# Shaping a minibinder against SixA

The target is the phosphohistidine phosphatase SixA from Nitrosomonas.

Target sequence: MSHLLYLLRHAKSDWKREVATDFERPLSKRGLSNAPKMAAWLAKQANMPVTIISSPALRAYQTASIFAHALDIPTQDIHFDNRIYDASLDILLAVIKALPEQEKSVLLIGHNPGLDFLLQALCRQQTKPRADGKLMTTCAVAKIAVESRWQDIAKKHCMLYSLSRPREVL

Starting binder, 67 residues: MEEIEKLAKKKLKELAGVDIEEPATAYFSSPDYDVVMFRYKPKGKIYVVIIDKEDVDKVTILSFPYR

Backbone model:
Amino acid sequence: MSHLLYLLRHAKSDWKREVATDFERPLSKRGLSNAPKMAAWLAKQANMPVTIISSPALRAYQTASIFAHALDIPTQDIHFDNRIYDASLDILLAVIKALPEQEKSVLLIGHNPGLDFLLQALCRQQTKPRADGKLMTTCAVAKIAVESRWQDIAKKHCMLYSLSRPREVL
Amino acid sequence: MEEIEKLAKKKLKELAGVDIEEPATAYFSSPDYDVVMFRYKPKGKIYVVIIDKEDVDKVTILSFPYR
């Protein structure tokens, strides 16, 4: 049984204002402007995600709500998992392994560097960073084929179908 | 009904000619702005209304289709 894992790095966050905690850092106005465009682009793709799991950090929550709207997923159906916030690779793998097997197409919304590590660890293909060395830019979407049960996901056993960055597809 | 939701609907009507009676489907607040989102089924669109907290006449309206 094949599963689809979409990785999404939250949209551009606001660094111009002091925040009480990093957890509460919101999207910038540029992030709020760009996220809907990328969400609409994703909603037009074949086999689009039908389940969202996200970090609860404010910037990820805002990104998740925008993508949920584009995908016609009710906001209350977004699954938040505290472990995704500042997650290591091993924590992200544990989150994925615990996904319900009936969830065939899942969007995981998280943070770097964890998402870069996860993409590089799962996929057999050499990933293609930009010239500046960046792999998962903000609002980038990686579409990954998981040719196993979620609980059996293994390093270097997944196929990267695409890595789509806003500047490349919008 | 919240005050910011009413303002967002007013701005949608004034600036985009969209008369939405449905309640907002999401609301976010930050130090610099409020964001109100609406699902508008007649056109199959989501509207995102971004309102500056320092100047409520500084409004950005975005729309995108949904599935």

The binder lays a four-stranded sheet across the target's helices. Binder F28, V35, M37 and F64 cover a surface that includes target L32, P36, Y61, I66 and H69. Two salt bridges flank it, joining binder D32 to target R17 and binder R39 to target D72.

All structures and effects here come from computation, not experiment. Each mutant is made from the best design so far, the incumbent, and compared with it. Changes carry forward only when the mutant replaces the incumbent.

## The sheet and its loops

Problem: What does shortening a binder loop side chain with E22D do?

Solution: The predicted effect is negative. E22 has no lasting contact with the target, so the contacts do not explain why this mutant lacks a reliable pose.

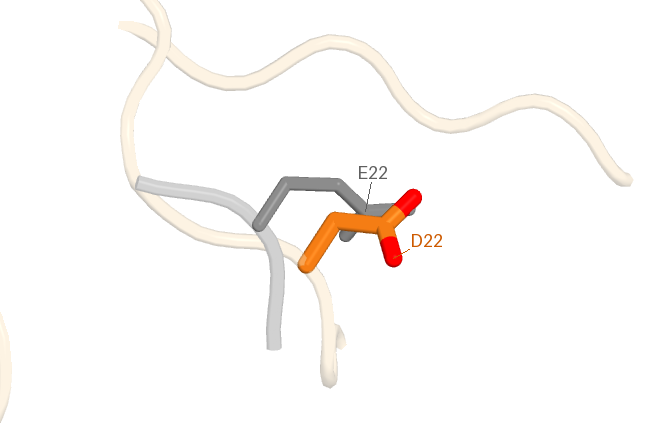
E22D, with the old side chain gray and the new one orange; target residues, blue in other close-ups, are too distant to be drawn. In every panel, a dashed line is a polar contact in that particular model; the text goes by what most predictions agree on, which may be fewer bonds.

Problem: How does T25H/R39Y, which adds two rings to the sheet, fare?

Solution: It is expected to be a weaker binder. T25 hydrogen-bonds to target H69, and R39 pairs with target D72. The mutant's placement is uncertain, but tyrosine cannot keep the salt bridge, and histidine may crowd H69.

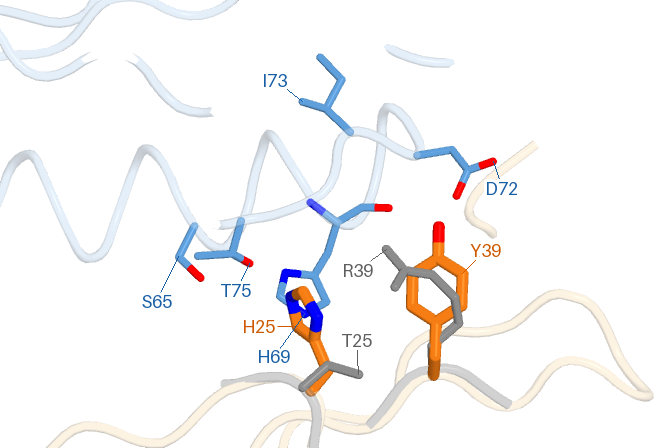
T25H/R39Y laid onto the incumbent's pose, near target S65, H69 and D72.

Problem: What happens with the pairing R39Y/F64Y?

Solution: The modelled interface deteriorates, leaving no dependable pose. F64 rests against target P36, A40, H69 and A70. A hydroxyl may suit this mostly nonpolar patch poorly, though the lost charge at binder position 39 could equally be responsible.

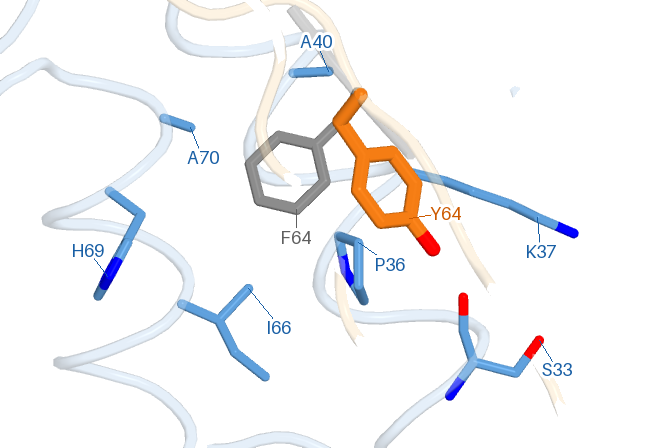
F64Y laid onto the incumbent's pose, among target P36, A40, H69 and A70.

Problem: Do the larger side chains of P31L/L62Y help or hinder?

Solution: They are predicted to diminish binding. P31 only grazes target P26, while L62 lies against target S33. The mutant cannot be placed reliably; losing proline may loosen the loop, or tyrosine may be too bulky.

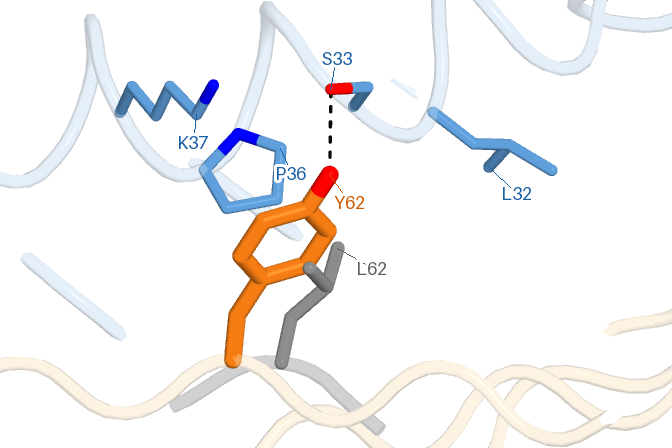
L62Y beside target L32, S33, P36 and K37.

Problem: What about P31L/F64M, which puts a flexible chain in place of an aromatic ring?

Solution: This mutant is predicted to bind more weakly. Its pose is too uncertain to show whether methionine keeps the ring's contacts with target P36 and H69. P31L also appears in the previous mutant, so the loop change could account for both results.

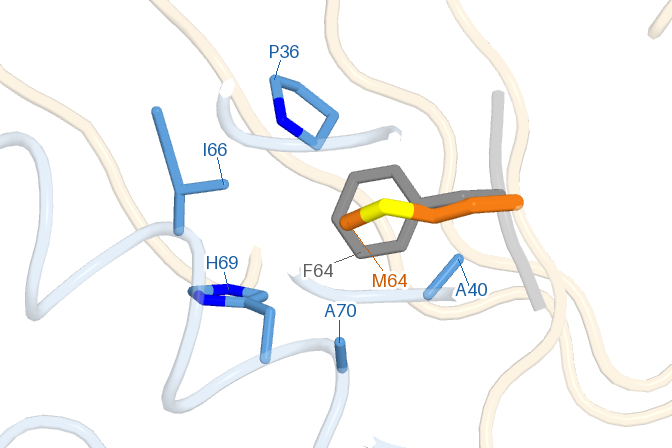
F64M near target P36, A40, I66, H69 and A70.

Problem: Does moving a single branch point, as in L62I, matter?

Solution: The change is predicted to boost binding, and this mutant becomes the incumbent. Isoleucine keeps leucine's contact with target S33 and also reaches P36. Elsewhere, binder I50 now meets target L32, and binder P65 meets target A40. Isoleucine branches next to the backbone, a shape that favors strands and may seat this one better against the helix.

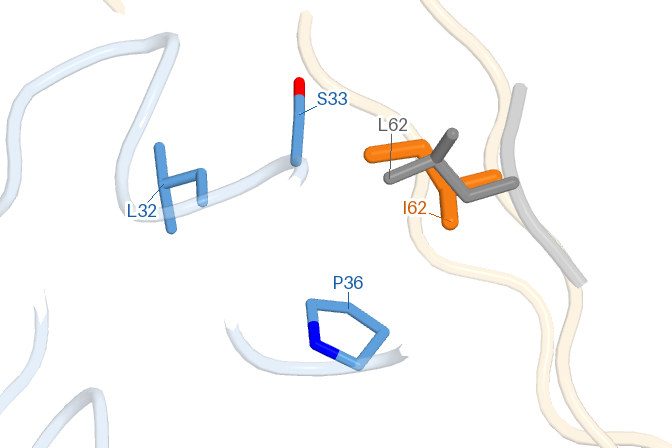
L62I beside target L32, S33 and P36.

## The nonpolar face and its charged rim

Problem: How does R39Y/I62T compare with the new incumbent?

Solution: It is expected to be a much weaker binder, with no trustworthy pose. Threonine keeps the branching but offers less nonpolar surface to target S33 and P36, while tyrosine again removes the charge facing target D72. Either could contribute.

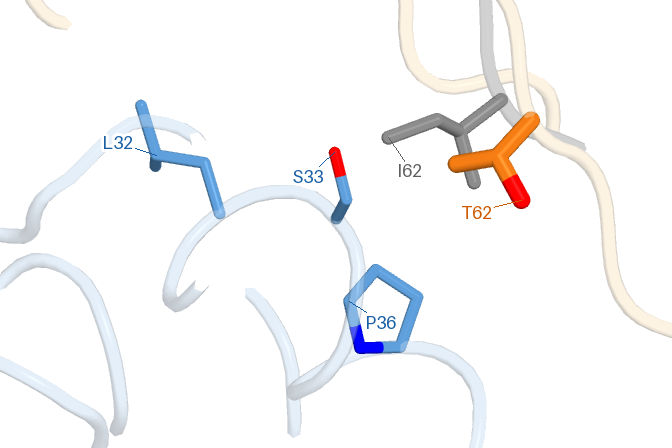
I62T beside target L32, S33 and P36.

Problem: What follows from D32N/I50L, which leaves both side chains about the same size?

Solution: The predicted effect is strongly negative, and the binder's position becomes unclear. D32 sits near the like-charged target D14 but forms a salt bridge with target R17, so neutralizing it may cost more attraction than it relieves repulsion. I50L may also disturb the contact with target L32.

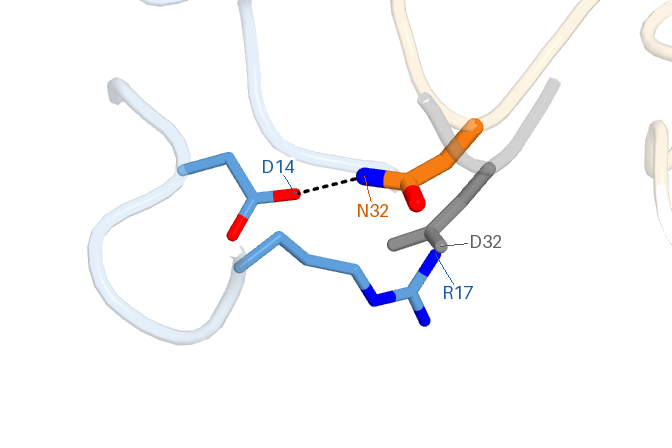
D32N with target D14 and R17.

Problem: What if Y33F/R39D removes a hydroxyl and reverses a charge?

Solution: The mutant is predicted to bind far more weakly and cannot be docked with confidence. In the incumbent, Y33 only brushes target K29. R39D sets an acid opposite target D72, making repulsion the likelier cause, although neither change is tested alone.

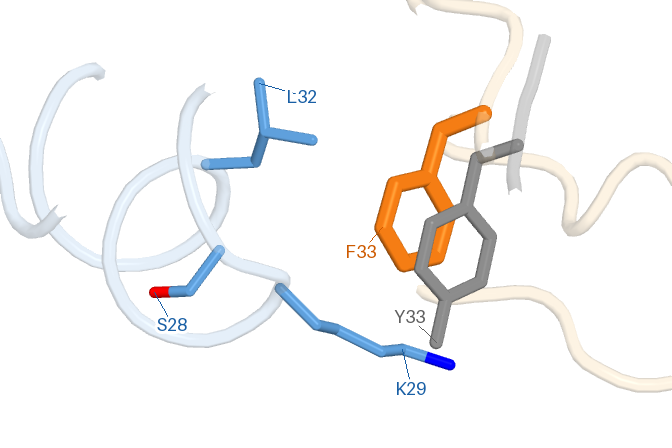
Y33F near target S28, K29 and L32.

Problem: How does the sheet respond to V35E?

Solution: The modelled interface deteriorates. V35 leans on target L32, one hydrocarbon side chain against another. No reliable pose emerges for glutamate, whose charge probably resists leaving water to sit beside a leucine.

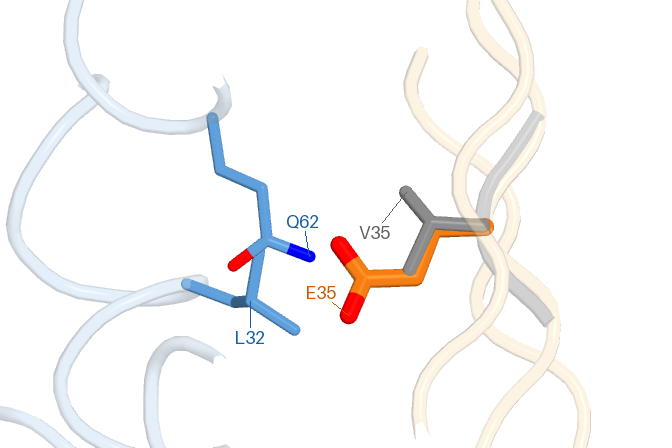
V35E laid onto the incumbent's pose, near target L32 and Q62.

Problem: What is the effect of adding a positive charge with Y66K?

Solution: It is predicted to diminish binding sharply. Y66 lies against target A70 and D72. Lysine could in principle pair with that acid, but the mutant has no settled pose, suggesting that the ring's packing is worth more here than an extra charge.

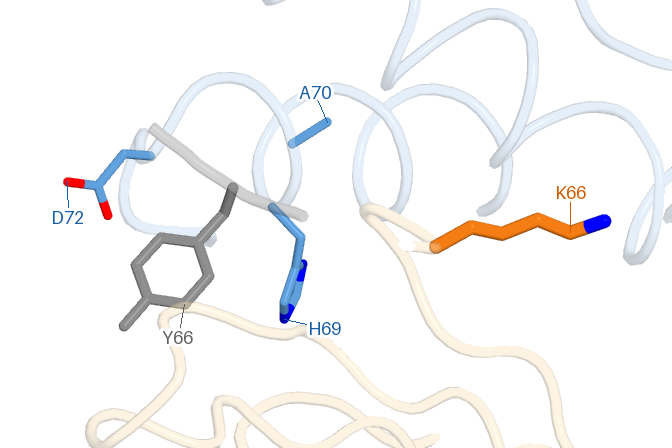
Y66K laid onto the incumbent's pose, near target H69, A70 and D72.

Problem: Where does I62L/F64Q, with two changes on the fourth strand, lead?

Solution: The result is expected to be a far weaker binder. Its placement is unresolved, but it undoes the change that brought binder position 62 against target P36. It also puts a polar amide where F64 touches target P36, I66, H69 and A70, which plausibly adds to the cost.

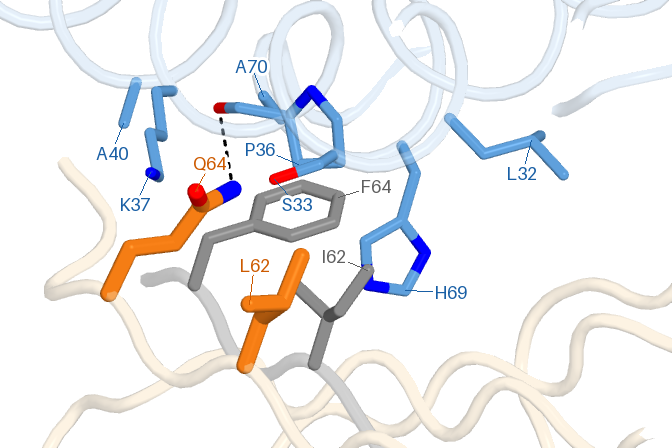
I62L/F64Q near target S33, P36, A40, H69 and A70.

Problem: What does R39K/D57N do by exchanging one base and neutralizing one acid?

Solution: The predicted effect is positive, and both changes join L62I in the incumbent. Lysine preserves the salt bridge to target D72, which tyrosine and aspartate cannot form. Binder position 57 has no consistent target contact before or after. The contacts therefore do not explain the gain, and neither change can take sole credit.

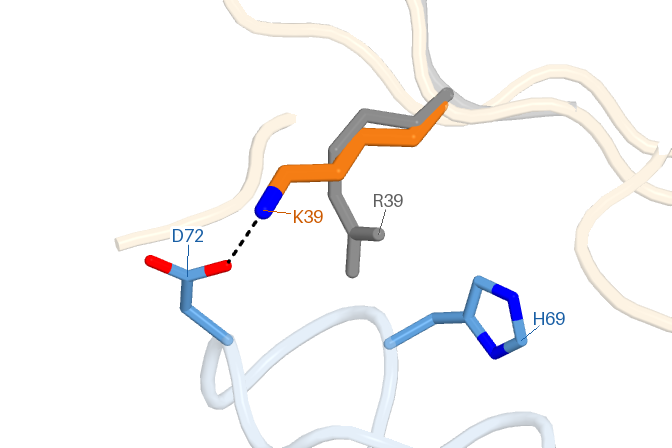
R39K with target H69 and D72.

## The helix-facing strands and the tail

Problem: How does F28Y/I62V fare, adding a hydroxyl and removing a carbon?

Solution: The modelled interface deteriorates severely, and the pose is no longer dependable. F28 nestles against target Y61, Q62 and S65, where a hydroxyl may not fit. Valine, meanwhile, may be too short to match isoleucine's contacts with target S33 and P36.

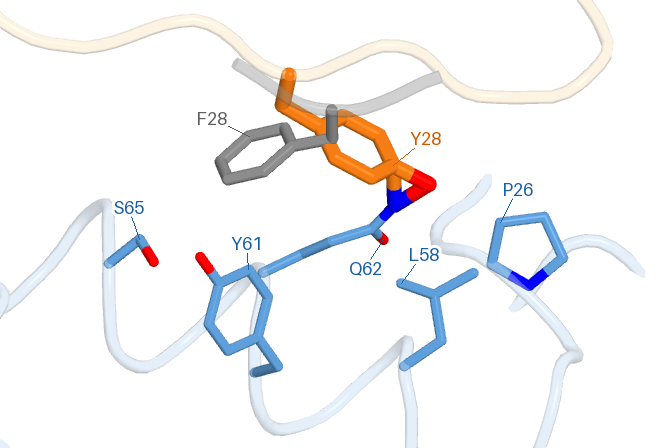
F28Y among target P26, L58, Y61, Q62 and S65.

Problem: What comes of introducing two phenylalanines with I46F/Y66F?

Solution: The mutant is predicted to bind more weakly. F46 touches target H69 as isoleucine does, but F66 loses tyrosine's hold on target A70 and D72. Binder F28 shifts from target Y61 to L32 and I66, binder P31 replaces S30 against target P26, and binder T25 stops packing against H69. The losses appear to outweigh the gains.

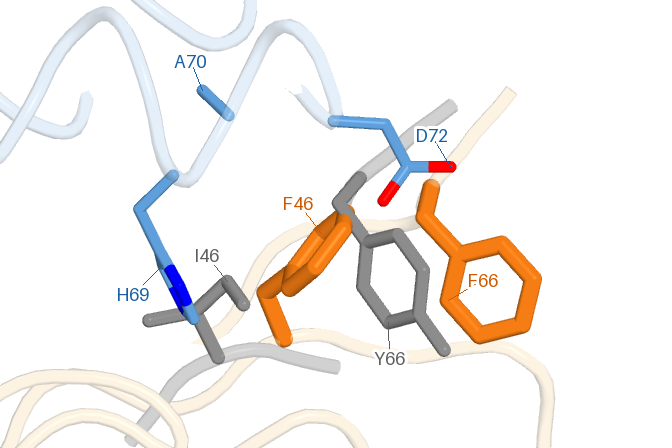
I46F/Y66F near target H69, A70 and D72.

Problem: Is P31V/M37L, with two branched side chains, a gain or a loss?

Solution: Its predicted effect is negative. V31 reaches target R17, whereas proline skims target E18 and P26. L37 keeps target H69 but loses I66, perhaps for lack of methionine's reach. Although binder F28 gains target L32, it leaves target S65, and binder T25 and P65 lose their packing against target H69 and A40, respectively.

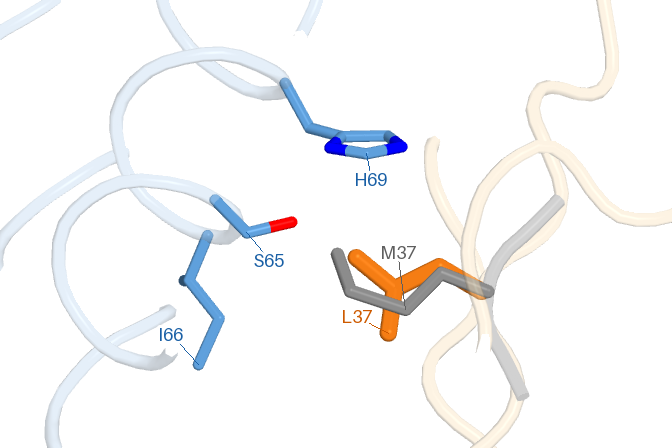
M37L beside target S65, I66 and H69.

Problem: How does the binder's tail respond to P65F/R67W?

Solution: These changes are predicted to diminish binding greatly. P65 rests on target A40, while R67 touches target A43 and M48 and makes a backbone hydrogen bond to A70. The mutant has no convincing pose; two bulky rings may keep the tail from lying along this surface.

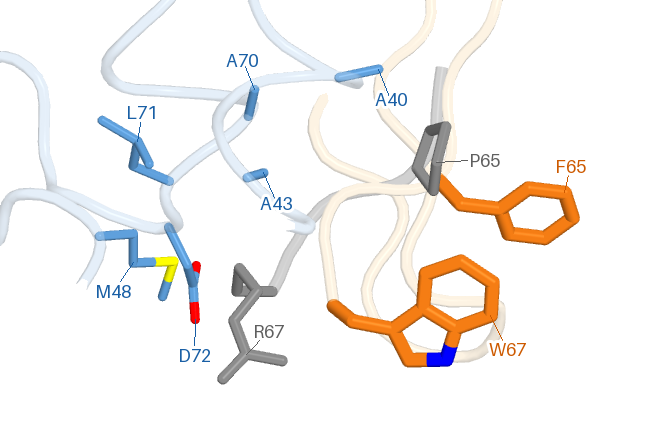
P65F/R67W laid onto the incumbent's pose, near target A40, A43, M48 and A70.

Problem: What happens when T25S/F64V shrinks two interface side chains?

Solution: The mutant is predicted to bind much more tightly and becomes the incumbent. S25 retains the hydrogen bond to target H69, and binder A26 takes over the packing there. V64 meets target K37 and A40, whereas phenylalanine meets P36, I66, H69 and A70. Binder F28 trades target Y61 for L32 and I66, while binder S30 and P65 let go of target P26 and A40. The smaller side chains may let the sheet settle differently, but their separate contributions are unknown.

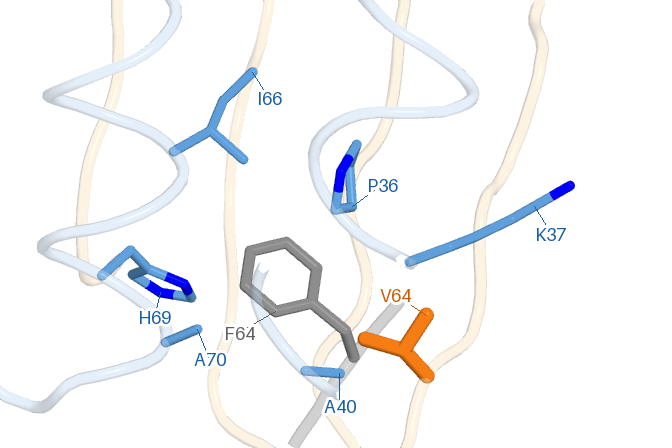
F64V with target P36, K37, A40, I66, H69 and A70.

## The whole interface

The best design carries T25S/R39K/D57N/L62I/F64V. Its interface is modelled with confidence, and it is expected to be a much stronger binder than the starting design.

Final sequence: MEEIEKLAKKKLKELAGVDIEEPASAYFSSPDYDVVMFKYKPKGKIYVVIIDKEDVNKVTIISVPYR

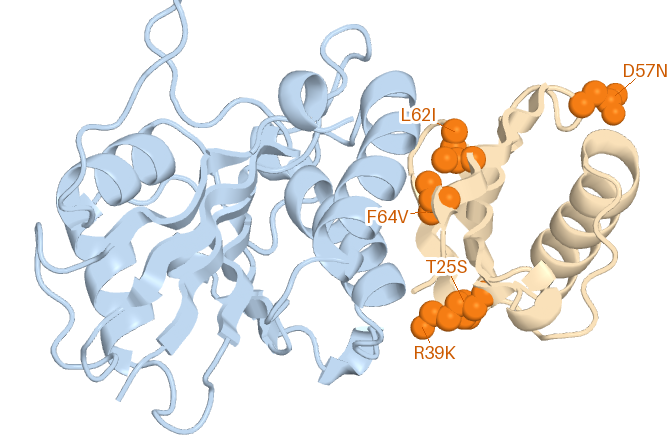
The final complex, with the target pale blue, the binder pale orange and the side chains that differ from the start as orange spheres.

The predictions favor a closely fitted nonpolar sheet over the target's helices. Binder F28, V35 and I50 gather around target L32, and the long binder M37 spans target I66 and H69. On the fourth strand, isoleucine is preferred to leucine at position 62, facing target S33, P36 and K37. Valine at binder position 64 is favored together with serine at 25, whose hydroxyl bonds to target H69.

At the rim, the favored designs keep an acid at binder position 32 for target R17 and a base at 39 for target D72. In the final model, binder Y66 and R67 also engage D72, through a hydrogen bond and a salt bridge.

The clearest things to avoid, each tested alone, are glutamate at binder position 35, lysine at 66 and aspartate at the remote position 22. With less certainty, because they come in pairs, the predictions also disfavor losing either flanking salt bridge, replacing binder P31, putting polar groups at 28, 62 or 64, and loading the tail with bulky rings.